The site considered here, on a bacterial SCP2 domain-containing protein, poses a problem of mixed chemistry. Its helices expose methionine, valine and leucine side chains, while lysines and other polar groups lie close by, so a binder must cover a greasy surface without stripping those groups of water at too great a cost. The binder is a nanobody, altered in steps that each start from the best design so far, the parent. All structures and outcomes are computed rather than measured, reflecting how a structure prediction model rates each variant's interface.

The target sequence is: MADQLVYLSAEWRDEAEKRLKAELEPEKMKRITSSMSNIYTQCPDGKDRYLFFGFRDGRLETLSVGEGEPPEAEFRITGAYDTFARISRAELGSQRALMTGKLKLKGNMVKALKLASIADRLNKVLSTIPASY

The starting nanobody is: DVQLVESGGGLVQAGGSLRLSCAASGFTFSNYNMYWGRQAPGKGREWVSGIDYYDGSTAYASSVKGRFTISRDNAKNTLYLQMNNLKPEDTALYYCAKEDEGSPGPEFYWGQGTQVTVSS

Numbering is sequential along each chain and follows no antibody scheme.

The first step changes binder tyrosine 54 to lysine in CDR2 and serine 103 to aspartate in CDR3, for a predicted gain. Neither position holds a steady contact with the target before or after, so the contacts do not explain the result. Both substitutions pass into the parent.

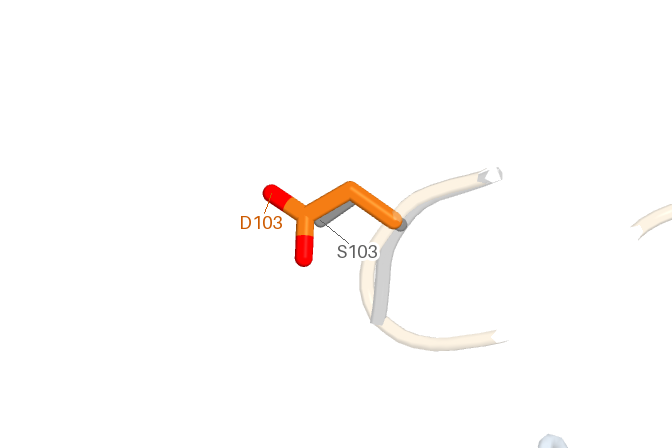
Serine 103 to aspartate, with no target residue near enough to draw; close-ups show old side chains in gray, new ones in orange and target residues in blue. The close-ups each come from a single predicted structure, whose polar contacts are dashed; the text counts only contacts that most of the models share.

Changing isoleucine 51 to valine in CDR2 and proline 104 to serine in CDR3 is disfavored by the calculation. Either residue at 51 only grazes target Val110. Binder Pro104, however, rests against target Thr78 and Lys104, whereas serine scarcely reaches the lysine, and the salt bridge from binder Glu107 to that lysine disappears. The rigid proline may help position the loop, and the parent retains it.

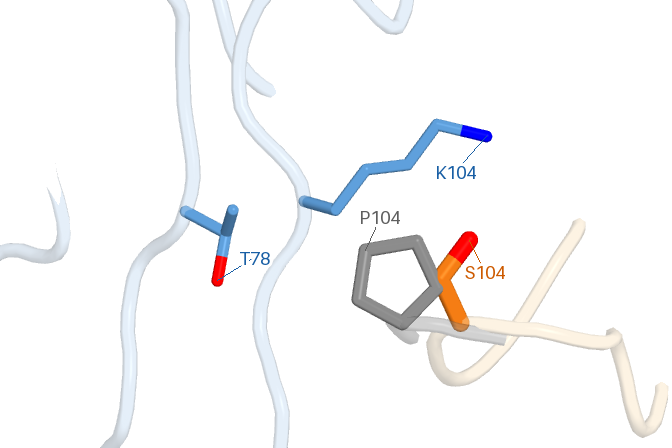
Proline 104 to serine, beside target Thr78 and Lys104.

Aspartate 52 to tryptophan in CDR2, with glutamate 107 to isoleucine in CDR3, gives a large predicted loss. In the parent, Asp52 hydrogen-bonds to target Asn108 and lies against target Val110, while Glu107 pairs with target Lys104. The variant cannot be placed with confidence, plausibly because hydrophobic side chains replace both polar anchors.

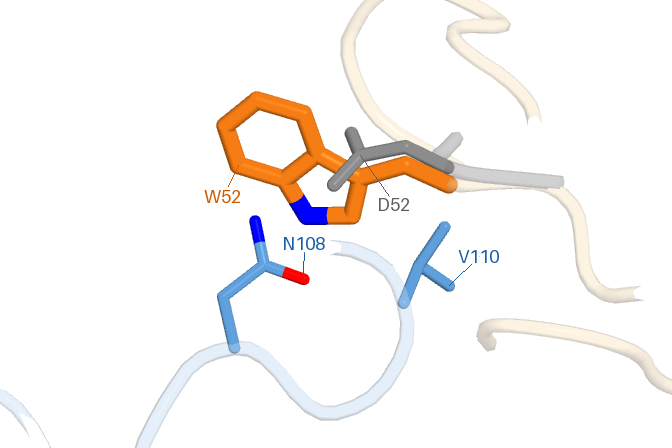
Aspartate 52 to tryptophan, with target Asn108 and Val110.

In CDR1, asparagine 33 to tyrosine and tyrosine 35 to arginine leave the prediction essentially unchanged. The pose nevertheless differs. Originally Asn33 touches target Val110, and Tyr35 covers target Met109, Val110 and Leu113. Now Tyr33 hydrogen-bonds to target Glu25 and meets target Lys28, while Arg35 lies against the same glutamate, near the like charge of target Arg121. This alternative is not kept.

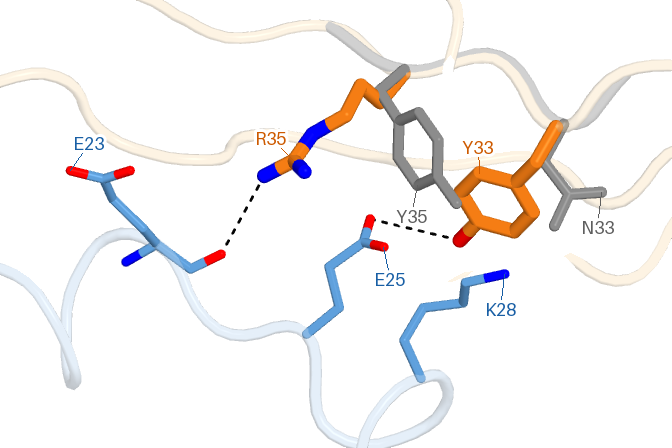
Tyrosine 35 to arginine and asparagine 33 to tyrosine near target Glu23, Glu25 and Lys28, with the old binder laid onto the new pose.

Glycine 50 to valine in CDR2 and glutamate 107 to leucine are together expected to hurt greatly. Valine reaches target Val110 and Leu113, and leucine trades the salt bridge for packing against target Gly101, Leu103 and Lys104. The pose shifts: binder Asp103 pairs with that lysine and binder Phe108 meets target Met99, but CDR1 loses its hold on target Val110 and Leu113. The new contacts apparently fail to repay those displaced.

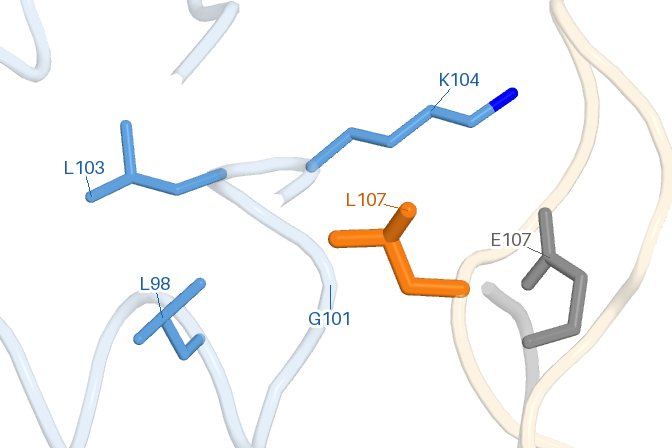
Glutamate 107 to leucine, among target Leu98, Gly101, Leu103 and Lys104.

The pairing of isoleucine 51 to leucine with aspartate 52 to phenylalanine is computed to be highly unfavorable. No reliable pose emerges. A phenyl ring cannot reproduce the aspartate's hydrogen bond to target Asn108, although the substitution at 51 may also contribute.

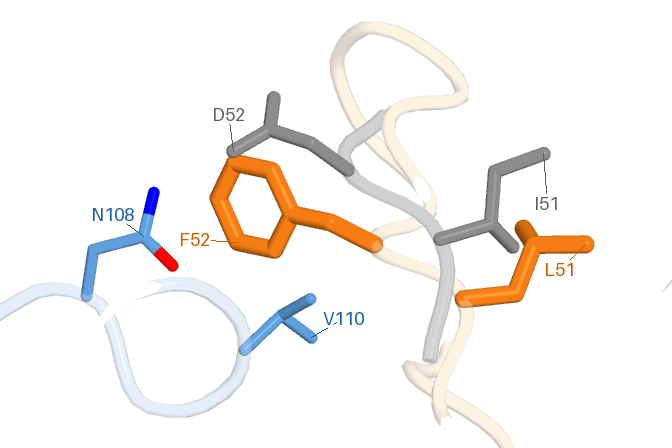
Aspartate 52 to phenylalanine and isoleucine 51 to leucine, with target Asn108 and Val110.

Aspartate 52 to asparagine and serine 57 to isoleucine, both in CDR2, bring a predicted loss. Asn52 preserves the contacts with target Asn108 and Val110, and Ile57 settles against target Lys114, which serine only brushed. Elsewhere, binder Trp47 exchanges target Met109 for a hydrogen bond and packing with target Gln95, and binder Phe108 takes up that methionine. Binder Arg45 leaves target Met99, and binder Ala59 leaves target Val110. These mixed changes identify no single cause, and the parent stands.

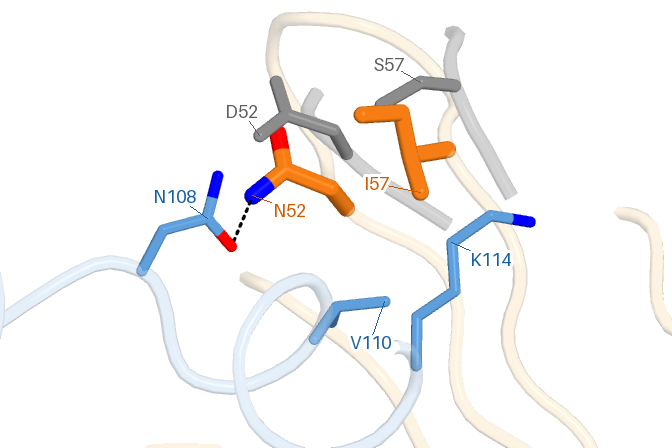
Aspartate 52 to asparagine and serine 57 to isoleucine, with target Asn108, Val110 and Lys114.

The calculation strongly disfavors aspartate 52 to isoleucine combined with proline 104 to isoleucine. The binder's placement becomes uncertain, perhaps because target Asn108 loses its hydrogen-bonding partner just as CDR3 loses the ring that rested on target Thr78 and Lys104.

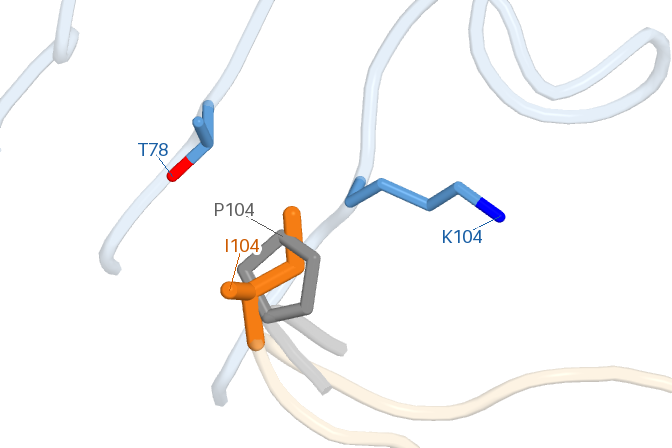
Proline 104 to isoleucine, beside target Thr78 and Lys104.

Aspartate 52 to asparagine, now with proline 106 to isoleucine in CDR3, gives a large predicted gain. Asn52 keeps the aspartate's contacts. Where Pro106 only skimmed target Lys104 and Leu105, Ile106 lies against that leucine and forms a backbone-to-backbone hydrogen bond with it. Binder Phe108 also replaces binder Trp47 on target Met109. Proline lacks an amide hydrogen and restricts the backbone, so its removal may let the loop pair with the target strand, though neither substitution is tested alone. Both enter the parent.

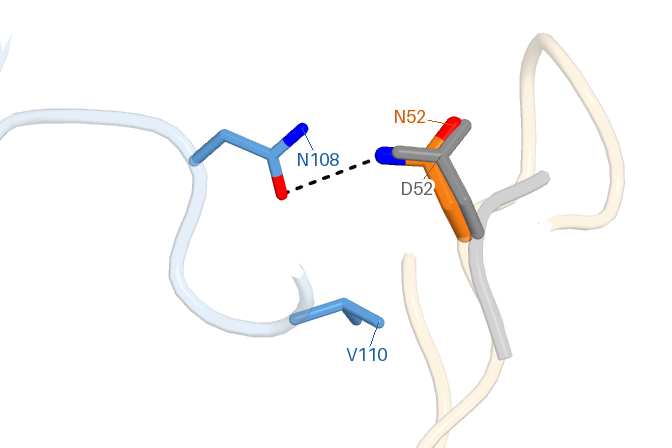
Aspartate 52 to asparagine, with target Asn108 and Val110.

Changing asparagine 52 to methionine and glutamate 107 to serine is expected to hurt severely. Methionine is a poor partner for target Asn108, and serine has no charge to offer target Lys104, which may explain why no dependable pose is found.

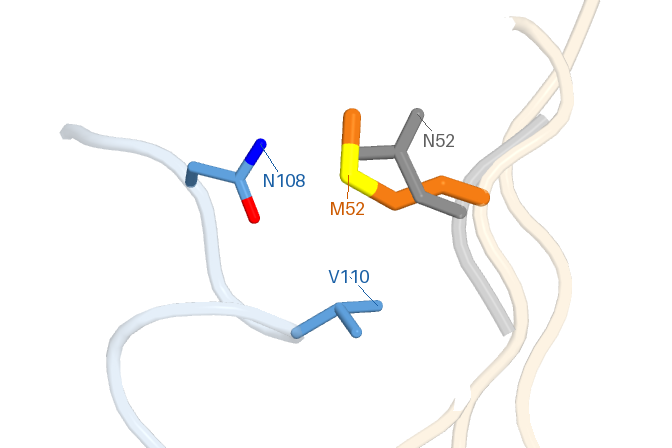
Asparagine 52 to methionine, with target Asn108 and Val110.

Asparagine 52 to valine with proline 104 to aspartate is computed to be very unfavorable. Valine still touches target Val110 but forfeits the hydrogen bond, and aspartate leaves target Thr78 and meets target Lys104 without forming a salt bridge. Binder Ile106 moves its packing from target Leu105 to Met109, and binder Ala59 loses target Leu113, suggesting a disturbance beyond the substituted positions.

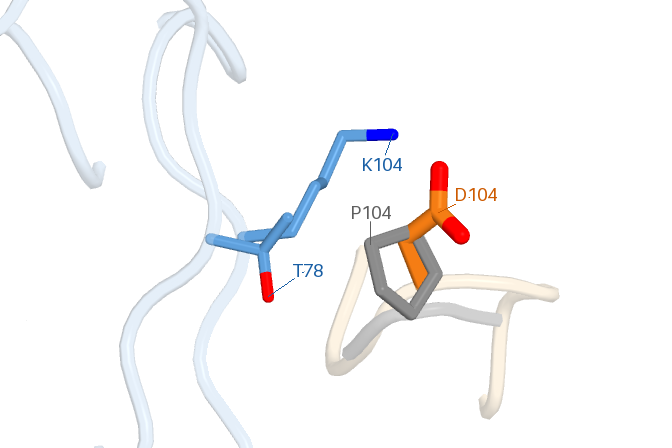
Proline 104 to aspartate, beside target Thr78 and Lys104.

With asparagine 52 to isoleucine and glutamate 107 to glutamine, the predicted loss is again large. The new side chains still lie against target Val110 and Lys104 respectively, but the hydrogen bond and salt bridge are gone, and binder Asn33 leaves that valine. Packing alone seems a poor replacement for these polar interactions.

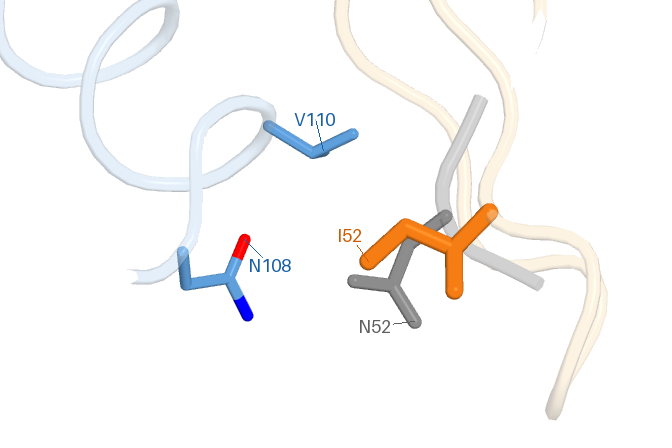
Asparagine 52 to isoleucine, with target Asn108 and Val110.

Tyrosine 35 to glycine, together with glutamate 99 to tyrosine in CDR3, is heavily disfavored by the calculation. Gly35 makes no lasting contact. Binder Glu99 only grazed target Met109, whereas Tyr99 covers target Met109, Val110 and Leu113, just as Tyr35 did. Binder Ile106 also gains that methionine, while binder Ala59 loses the leucine. A ring supplied from another position is apparently not equivalent, although the contacts do not show why.

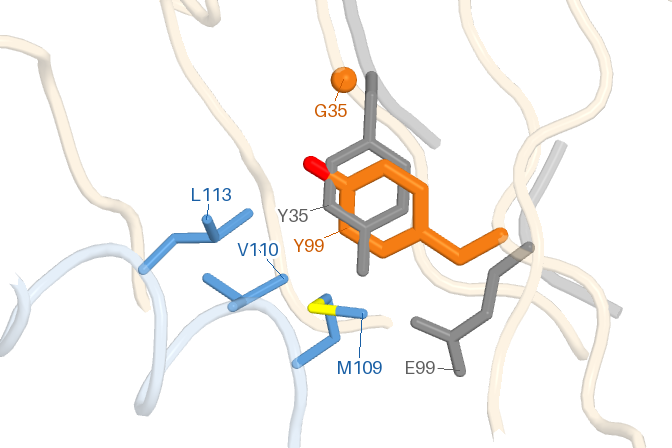
Glutamate 99 to tyrosine and tyrosine 35 to glycine, with target Met109, Val110 and Leu113.

Alanine 59 to glutamine in CDR2 and phenylalanine 108 to tryptophan in CDR3 produce a steep predicted loss. In the parent, Ala59 fits against target Val110, Leu113 and Lys114, and Phe108 against target Met109. Both replacements are larger, and crowding may be why the variant has no trustworthy placement.

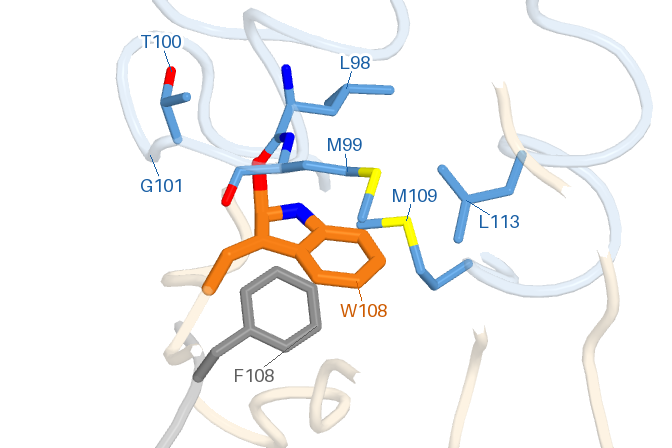
Phenylalanine 108 to tryptophan, among target Leu98, Met99, Thr100, Gly101, Met109 and Leu113.

Within CDR3, proline 104 to glutamate and glycine 105 to leucine are expected to hurt substantially. Glutamate gives up the packing on target Thr78 and Lys104 and merely brushes target Leu105 and Lys106. The new leucine rests on target Lys104, which glycine hardly reached. The proline and glycine may together support a turn that their replacements adopt less readily.

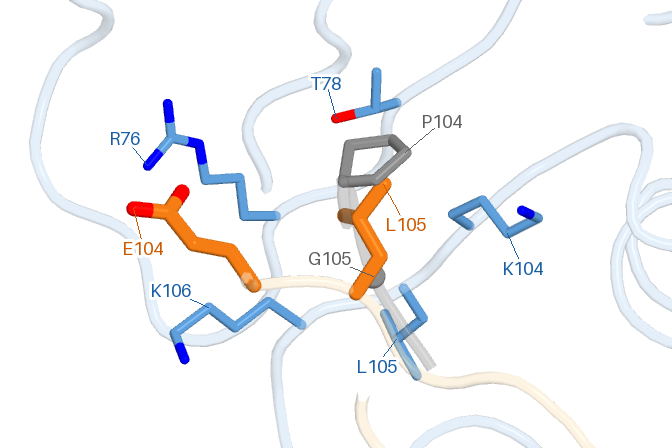
Proline 104 to glutamate and glycine 105 to leucine near target Arg76, Thr78, Lys104, Leu105 and Lys106, with the old binder laid onto the new pose.

Asparagine 33 to valine and tyrosine 35 to valine are computed to be strongly unfavorable, and no pose is assigned with confidence. Although hydrophobic, valine is probably too short to span target Met109, Val110 and Leu113 as the tyrosine does, and the change at 33 may add to the loss.

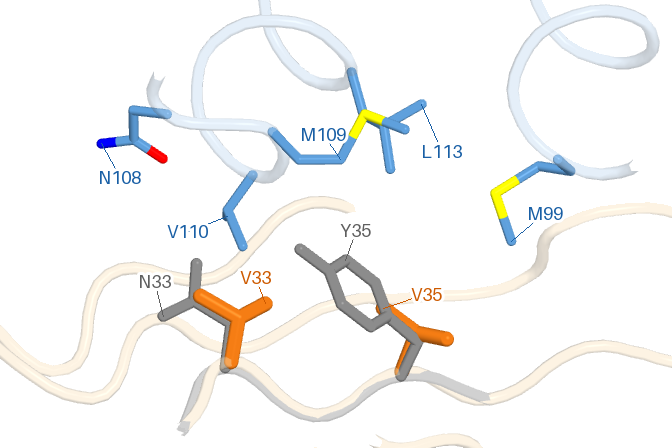
Tyrosine 35 to valine and asparagine 33 to valine near target Met99, Asn108, Met109, Val110 and Leu113, with the variant laid onto the parent's pose.

The best design overall comes from the ninth step and carries Asn52, Lys54, Asp103 and Ile106. The calculation favors it greatly over the start and models its interface with confidence.

Its sequence is: DVQLVESGGGLVQAGGSLRLSCAASGFTFSNYNMYWGRQAPGKGREWVSGINYKDGSTAYASSVKGRFTISRDNAKNTLYLQMNNLKPEDTALYYCAKEDEGDPGIEFYWGQGTQVTVSS

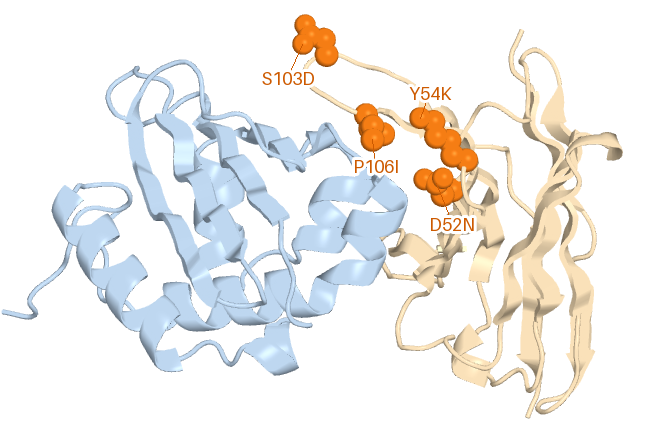
The final complex, with the target in pale blue, the binder in pale orange and the side chains that differ from the start as orange spheres.

The predictions favor a binder that covers the target's hydrophobic helical surface with aromatic side chains. Binder Tyr35 lies over target Met109, Val110 and Leu113, binder Phe108 adds to the cover of that methionine, and framework Trp47 and Trp110 meet target Met99. Small binder residues, Asn33 and Ala59, fit alongside, and binder Thr58 makes a backbone hydrogen bond to target Lys114.

Around this patch, the favored designs have a short polar side chain at binder position 52 for target Asn108, and a carboxylate at 107 for target Lys104. The best also combines proline at 104 with an isoleucine at 106 whose backbone pairs with target Leu105. The calculation disfavors variants with hydrophobic residues at 52, no charge at 107, a replaced proline at 104, a smaller residue at 35 or added bulk at 59 and 108. Because substitutions always come in pairs here, each preference for a single position remains an inference.